The chemical problem at this site was to cover exposed aromatic and small hydrophobic side chains on β-strands while satisfying the hydroxyls and carboxylates around them. The target was an immunoglobulin I-set domain-containing protein from Rotaria magnacalcarata, and the binder was a nanobody. All structures and binding effects here were model predictions, and experiments might show otherwise.

Target sequence: MASDEDRIPKFVNIDEQYGSNRADSILFGFEQELKSVTVREGDSARLEAKIRLLSTSSNIQIDRSLLHVEWRLNDTHITSDHNPRYRFNSISEENLYWMDIRLCEQQDEGVYTIYISYDHDRFHDESSAYLFVDSELKKN

Starting nanobody, numbered sequentially rather than by an antibody scheme: QVQLVETGGGLVQPGGSLRLSCTASGFDFSINYMTWYRQAPGKQRELVAVISADGSRTNYTDSVRGRFTISRDNTKNMVYLQMNSLKPEDTAVYYCNVITKNSWGQGTQVTVSS

The starting design met the target through all three CDRs and framework Leu47, which rested on target Tyr130. Each mutant of the nanobody was made from the incumbent, the best design so far, and compared with it.

The first mutant combined Asn32Leu and Asn59His. Asn32 in CDR1 had no steady contact, while Asn59 in CDR2 hydrogen-bonded to target Glu109 and Tyr130. As a result of the pair, much predicted affinity was lost. No reliable binding pose emerged, perhaps because a histidine ring could not reproduce the amide's hydrogen-bond geometry.

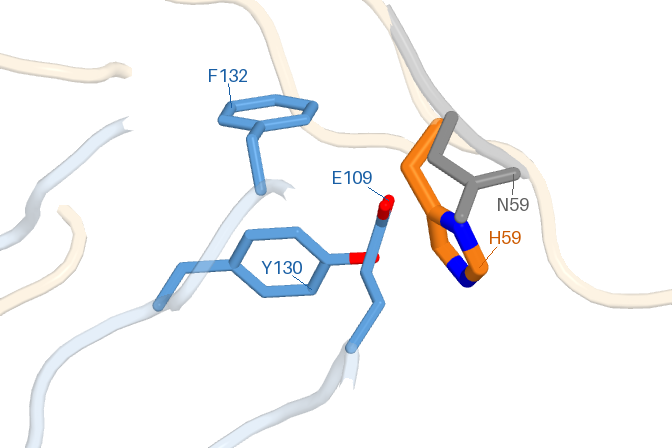
Asn59His overlaid on the incumbent's pose near target Glu109, Tyr130 and Phe132, with the old side chain gray, the new one orange and the target blue. Here and below, any dashes link polar atoms that lie close in one sampled model; some don't hold up in repeat predictions, and the text doesn't count them.

Ile51Pro, Asn59Arg and Thr100Leu changed a residue that grazed target Phe132, the same hydrogen-bonding asparagine, and a CDR3 residue with no lasting contact. The mutant was predicted to underperform the incumbent badly. Its placement was uncertain. Proline may have distorted the strand leading into CDR2, or arginine may have been too long for position 59.

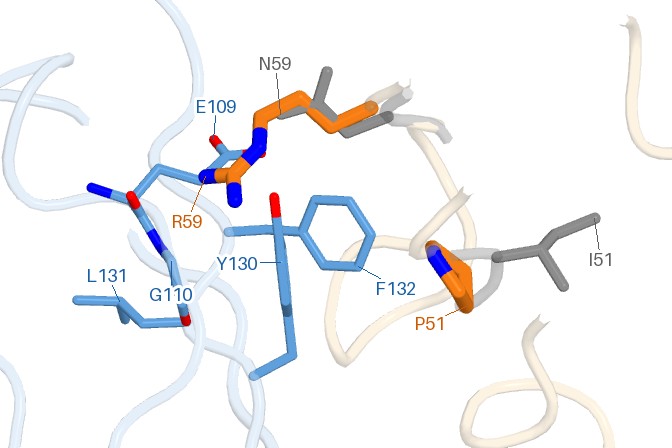
Asn59Arg and Ile51Pro on the incumbent's pose, near target Glu109, Tyr130 and Phe132.

Tyr33Arg came with Ile99Leu. Tyr33 in CDR1 packed against target Ser36, Val37 and Phe132 and hydrogen-bonded to Thr38, including its backbone; Ile99 in CDR3 lay against target Ala129 and Tyr130. This binder was expected to bind far less avidly. It could not be placed with confidence, and trading the ring for a flexible cation seemed the likelier cause.

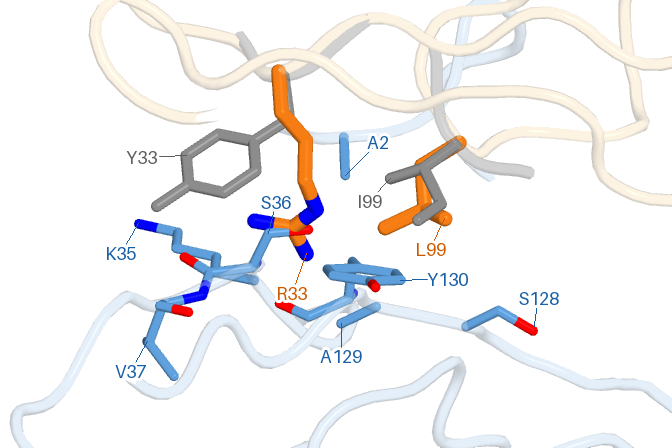
Tyr33Arg and Ile99Leu on the incumbent's pose, near target Ser36, Val37, Ala129 and Tyr130.

Asn32Leu, Tyr33Arg and Val50Tyr altered the noncontacting asparagine, the same tyrosine, and a CDR2 valine that sat against target Tyr130 and Phe132. Predicted affinity fell steeply. No dependable pose was found; besides the missing ring at 33, a tyrosine at 50 may have crowded the target's aromatics.

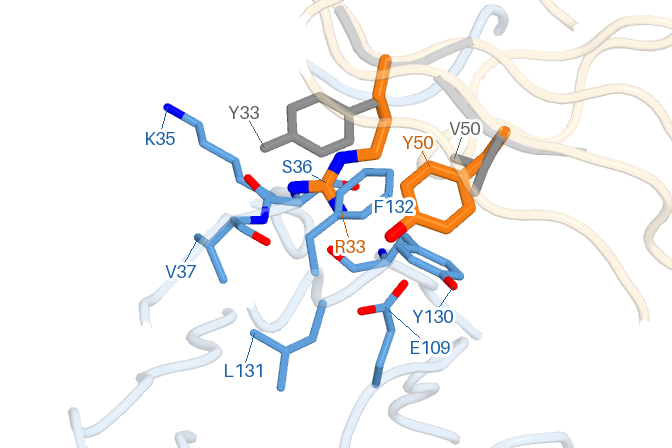
Tyr33Arg and Val50Tyr on the incumbent's pose, near target Ser36, Val37, Tyr130 and Phe132.

Ser52Tyr, Arg57Thr and Ser103Asn were tested together. In CDR2, Ser52 brushed target Phe132, while Arg57 formed salt bridges with target Glu109 and Asp134 and packed against Phe132 and Asp134. Ser103 had no steady partner. The modelled binder fell far short of the incumbent. Its pose was unresolved, plausibly because threonine lacked the charge and reach for those carboxylates.

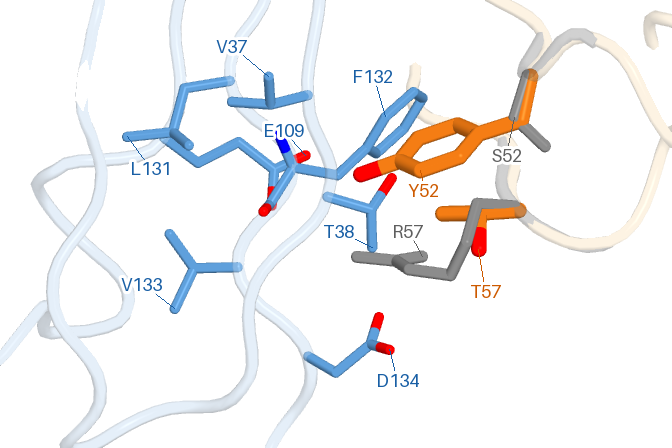
Arg57Thr and Ser52Tyr on the incumbent's pose, near target Glu109, Phe132 and Asp134.

Asn32Ile, Ser52Arg and Asn59Ser revisited the free CDR1 asparagine, the serine beside target Phe132, and the partner of target Glu109 and Tyr130. The mutant was expected to bind less avidly than the incumbent. It gave no trustworthy pose. Serine may have been too short at 59, or arginine too large at 52.

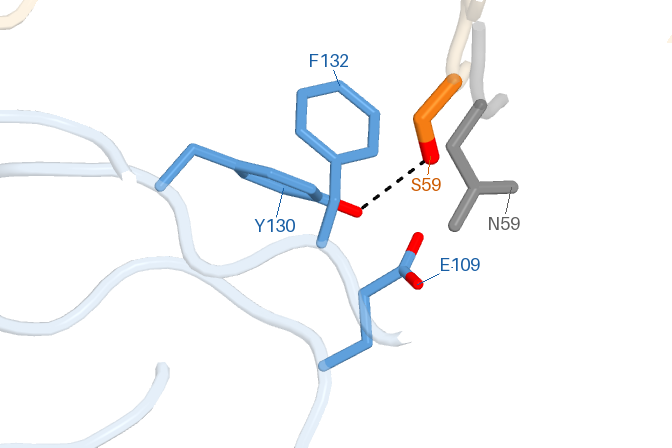
Asn59Ser with target Glu109, Tyr130 and Phe132.

Val50Leu, Arg57Lys and Asn102Gly changed the valine against the target's aromatics, the salt-bridging arginine, and a CDR3 residue that skimmed target Asp125 and Glu126. Together they cost a great deal of predicted affinity. The complex had no well-defined arrangement. Leucine may have fitted poorly where valine sat, and glycine may have loosened CDR3.

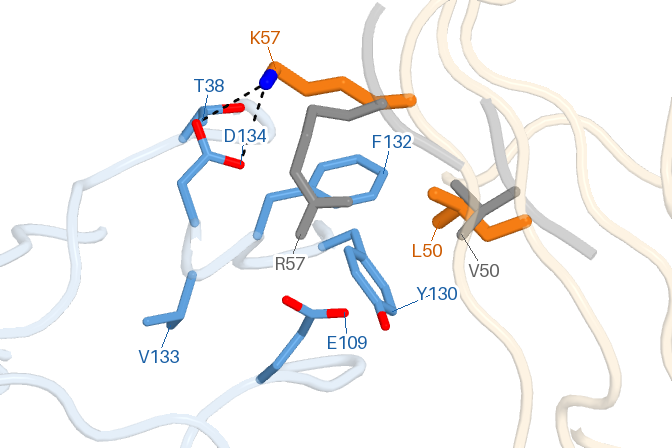
Arg57Lys and Val50Leu near target Glu109, Tyr130, Phe132 and Asp134.

Val50Asp, Arg57Pro and Val98Ile replaced the same two CDR2 contact residues and a CDR3 valine with no regular contact. In the model this binder greatly underperformed the incumbent. No pose was convincing. Aspartate would have put a charge against aromatic rings, and proline would have removed the salt bridges, so either could have been responsible.

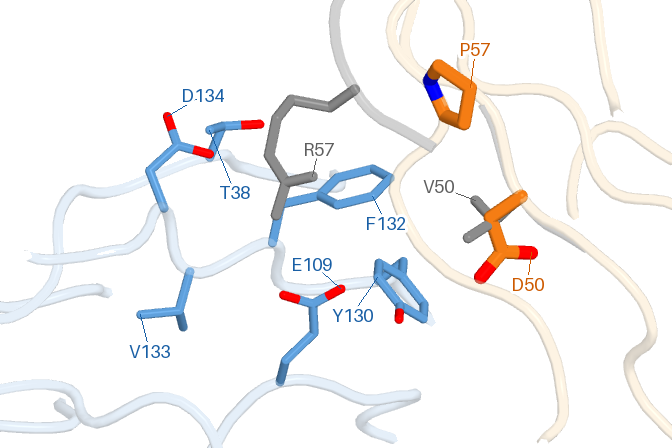
Arg57Pro and Val50Asp on the incumbent's pose, near target Glu109, Tyr130, Phe132 and Asp134.

Phe29Ser and Asn32Asp in CDR1 were combined with Lys101Ser in CDR3. None of the old residues touched the target consistently. The binder was predicted to bind less avidly. Its pose was uncertain, and the contacts did not explain why, although Phe29 often supports the fold of CDR1 in nanobodies.

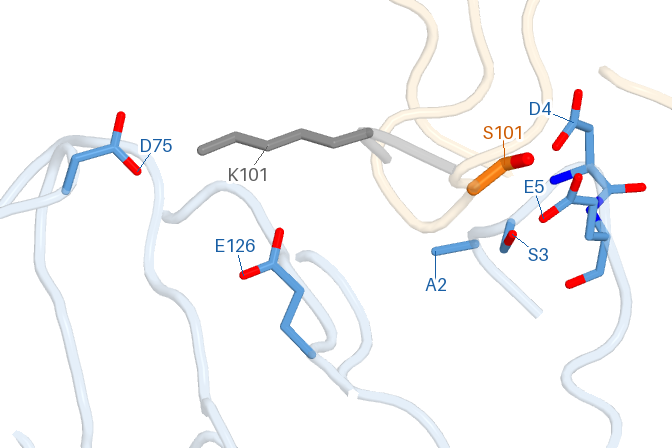
Lys101Ser on the incumbent's pose, near target Asp4, Glu5, Asp75 and Glu126.

Val50Lys and Lys101Val exchanged the valine on target Tyr130 and Phe132 with the uncommitted CDR3 lysine. The swap brought a large loss of predicted affinity. The binder found no settled position, possibly because a long, charged side chain did not suit the hydrophobic contact at 50.

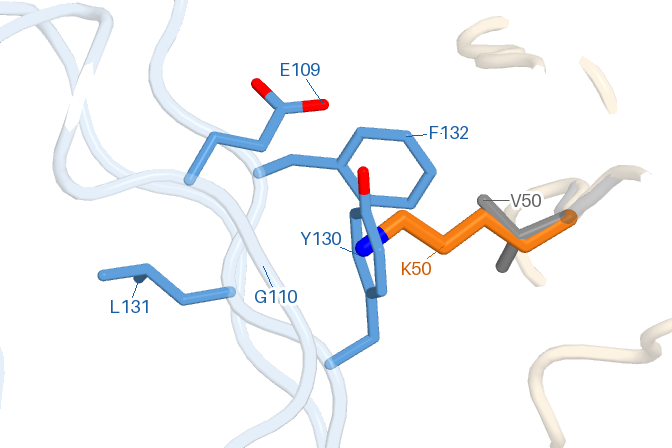
Val50Lys on the incumbent's pose, near target Glu109, Tyr130 and Phe132.

Arg57Lys was paired with Ile99Trp, changing the partner of target Glu109, Phe132 and Asp134 and the residue on target Ala129 and Tyr130. The mutant was predicted to outperform the starting design by a wide margin and became the incumbent. Lys57 kept the packing and the Asp134 salt bridge but let go of Glu109, while Trp99 extended its reach to target Val111 and Ser128. The pose shifted, binder Lys101 paired with target Asp125, and binder Leu47 left Tyr130. Broader hydrophobic coverage may have helped, though neither mutation was tested alone. Lysine at 57 was evidently tolerable, which pointed to Val50Leu or Asn102Gly in the earlier loss.

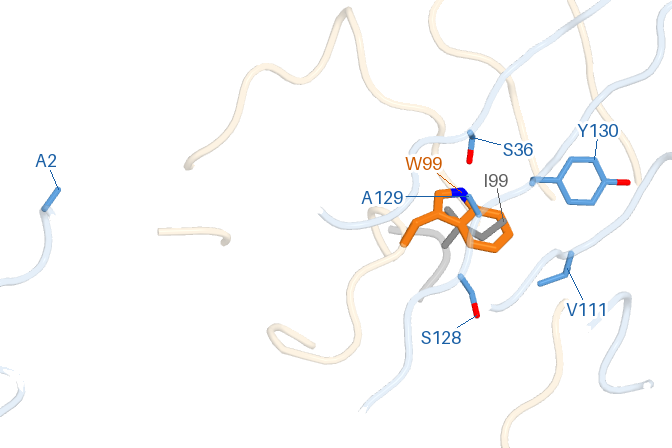
Ile99Trp near target Val111, Ser128, Ala129 and Tyr130.

Tyr33Val, Thr58Trp and Trp99Tyr altered the tyrosine at target Ser36 to Thr38 and Phe132, a CDR2 threonine that grazed Phe132, and the new tryptophan spanning Val111 and Ser128 to Tyr130. This binder was expected to bind less avidly than the incumbent. Val33 kept only Ser36 and Phe132, Tyr99 kept only Ser128 and Ala129, and Trp58 still only grazed Phe132. Lost packing and the missing hydrogen bonds to Thr38 were likely causes.

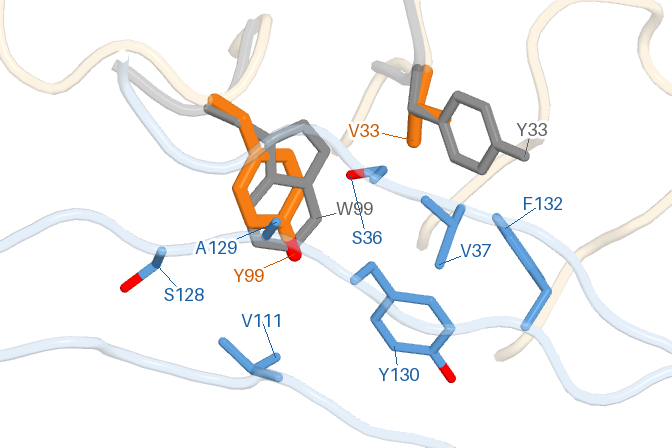
Trp99Tyr and Tyr33Val near target Ser36, Val37, Val111, Ser128, Ala129, Tyr130 and Phe132.

Ser52Asn, Trp99Leu and Thr100Ser changed a serine now packed against target Phe132, the same tryptophan, and a threonine in light contact with target Glu33. As a result, predicted affinity was gained, and all three were carried forward in the new incumbent. Asn52 stayed on Phe132, Leu99 touched just Ala129 and Tyr130, and Ser100 had no steady contact. These contacts did not account for the gain, but they showed that position 99 did not need a large ring.

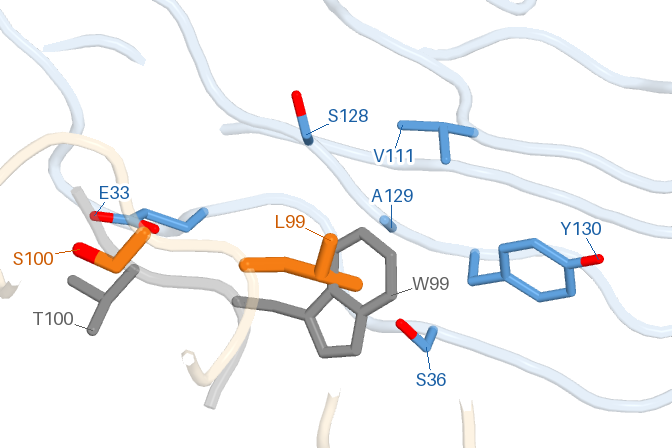
Trp99Leu and Thr100Ser near target Glu33, Val111, Ser128, Ala129 and Tyr130.

Tyr33Lys, Val50Tyr and Thr58Gln replaced the tyrosine bonded to target Thr38, the valine on target Tyr130 and Phe132, and the threonine at the edge of Phe132. The modelled binder did far worse than the incumbent. No credible pose remained, probably reflecting the lost ring at 33, crowding at 50, or both.

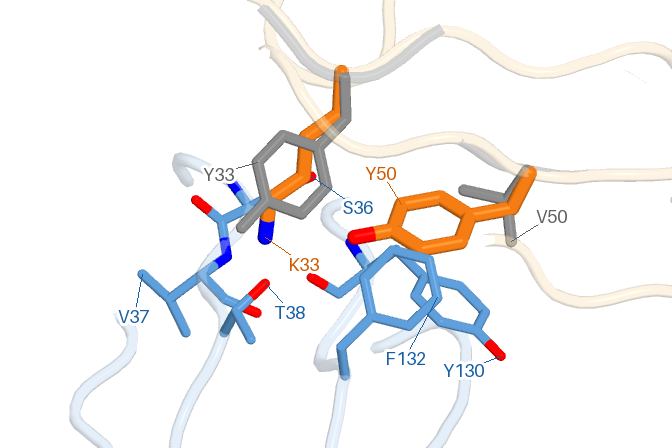
Tyr33Lys and Val50Tyr on the incumbent's pose, near target Ser36, Val37, Thr38, Tyr130 and Phe132.

Asp28Thr and Asn32Glu in CDR1 came with Ala53Asp in CDR2, all at positions without steady target contact. The mutant was expected to bind more avidly, and it became the incumbent. The new residues stayed clear of the target too, but the pose shifted: binder Leu99 added packing against target Val111 and Ser128 and a backbone-to-backbone hydrogen bond with Ser128. The effect was presumably indirect, through loop shape or charge distribution, and could not be assigned to one mutation.

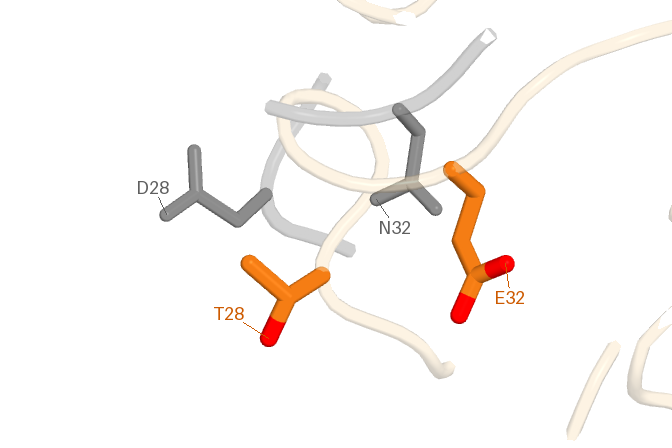
Asn32Glu and Asp28Thr, with no target residue close enough to be drawn.

Leu99His and Ser100Lys changed that leucine, which covered target Val111 and Ser128 to Tyr130, and its neighbor, whose backbone now hydrogen-bonded to target Ser127 and Ser128. The pair lost a large amount of predicted affinity. His99 retained only packing on Ser128, and Lys100 merely brushed target Glu33. In the shifted pose, binder Lys57 gained a salt bridge to target Glu136 and the backbone of binder Lys101 bonded to Glu33. These apparently could not replace the hydrophobic packing and backbone pairing.

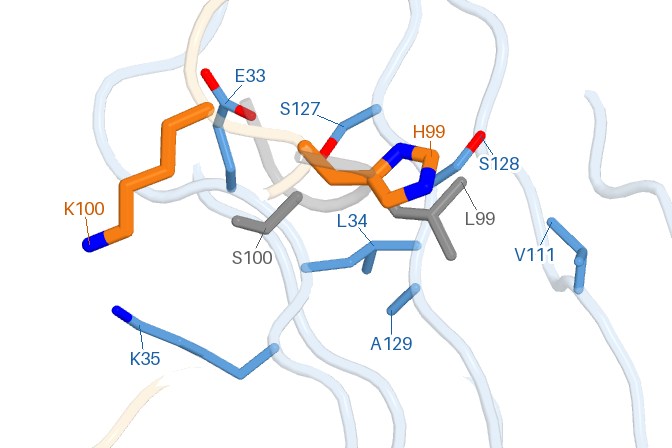
Leu99His and Ser100Lys near target Glu33, Val111, Ser127, Ser128 and Ala129.

Ile31Asp, Tyr33Ala and Leu99Ile altered a noncontacting CDR1 residue, the tyrosine bonded to target Thr38, and the leucine paired with target Ser128. The mutant was predicted to underperform the incumbent. The pose moved, and Asp31 made a backbone hydrogen bond with target Lys35. However, Ala33 only skimmed Ser36 and Phe132, and Ile99 lost Tyr130 and the backbone bond to Ser128, which together probably outweighed that addition.

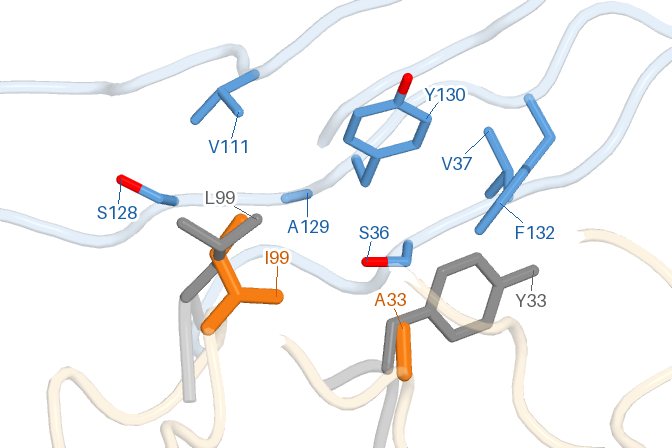
Leu99Ile and Tyr33Ala near target Ser36, Val37, Val111, Ser128, Ala129, Tyr130 and Phe132.

The best design overall carried Asp28Thr, Asn32Glu, Ser52Asn, Ala53Asp, Arg57Lys, Ile99Leu and Thr100Ser. It was predicted to bind far better than the starting nanobody, with a confidently modelled interface.

Final sequence: QVQLVETGGGLVQPGGSLRLSCTASGFTFSIEYMTWYRQAPGKQRELVAVINDDGSKTNYTDSVRGRFTISRDNTKNMVYLQMNSLKPEDTAVYYCNVLSKNSWGQGTQVTVSS

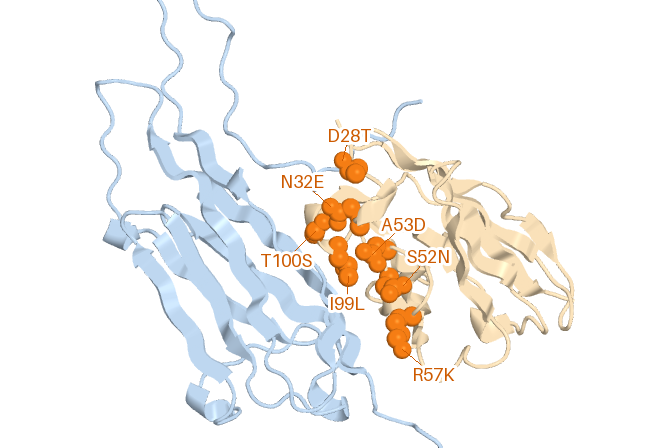
The final complex, with the target pale blue, the binder pale orange and the side chains that differ from the start as orange spheres.

The predictions favored a binder that covered target Tyr130 and Phe132 closely and met the polar groups around them. Binder Tyr33 supplied a ring for packing and hydrogen bonds to target Thr38. Compact Val50 sat on the aromatics, supported by Leu47 and Asn52, while Asn59 bonded to target Glu109 and Tyr130 and a cation at 57 paired with target Asp134. In CDR3, the predictions favored a hydrophobic residue at 99, leucine in the best design, over target Val111, Ala129 and Tyr130. Beside it, the backbone of Ser100 bonded to target Ser127 and Ser128, Lys101 paired with target Glu33, and Asn102 rested on target Glu126.

The changes to avoid were replacing Tyr33 or Asn59, adding bulk or charge at 50, removing the charge at 57, and combining histidine at 99 with lysine at 100. Every such mutant fared worse in the predictions, although each carried several mutations, so the preferences at single positions remained inferences.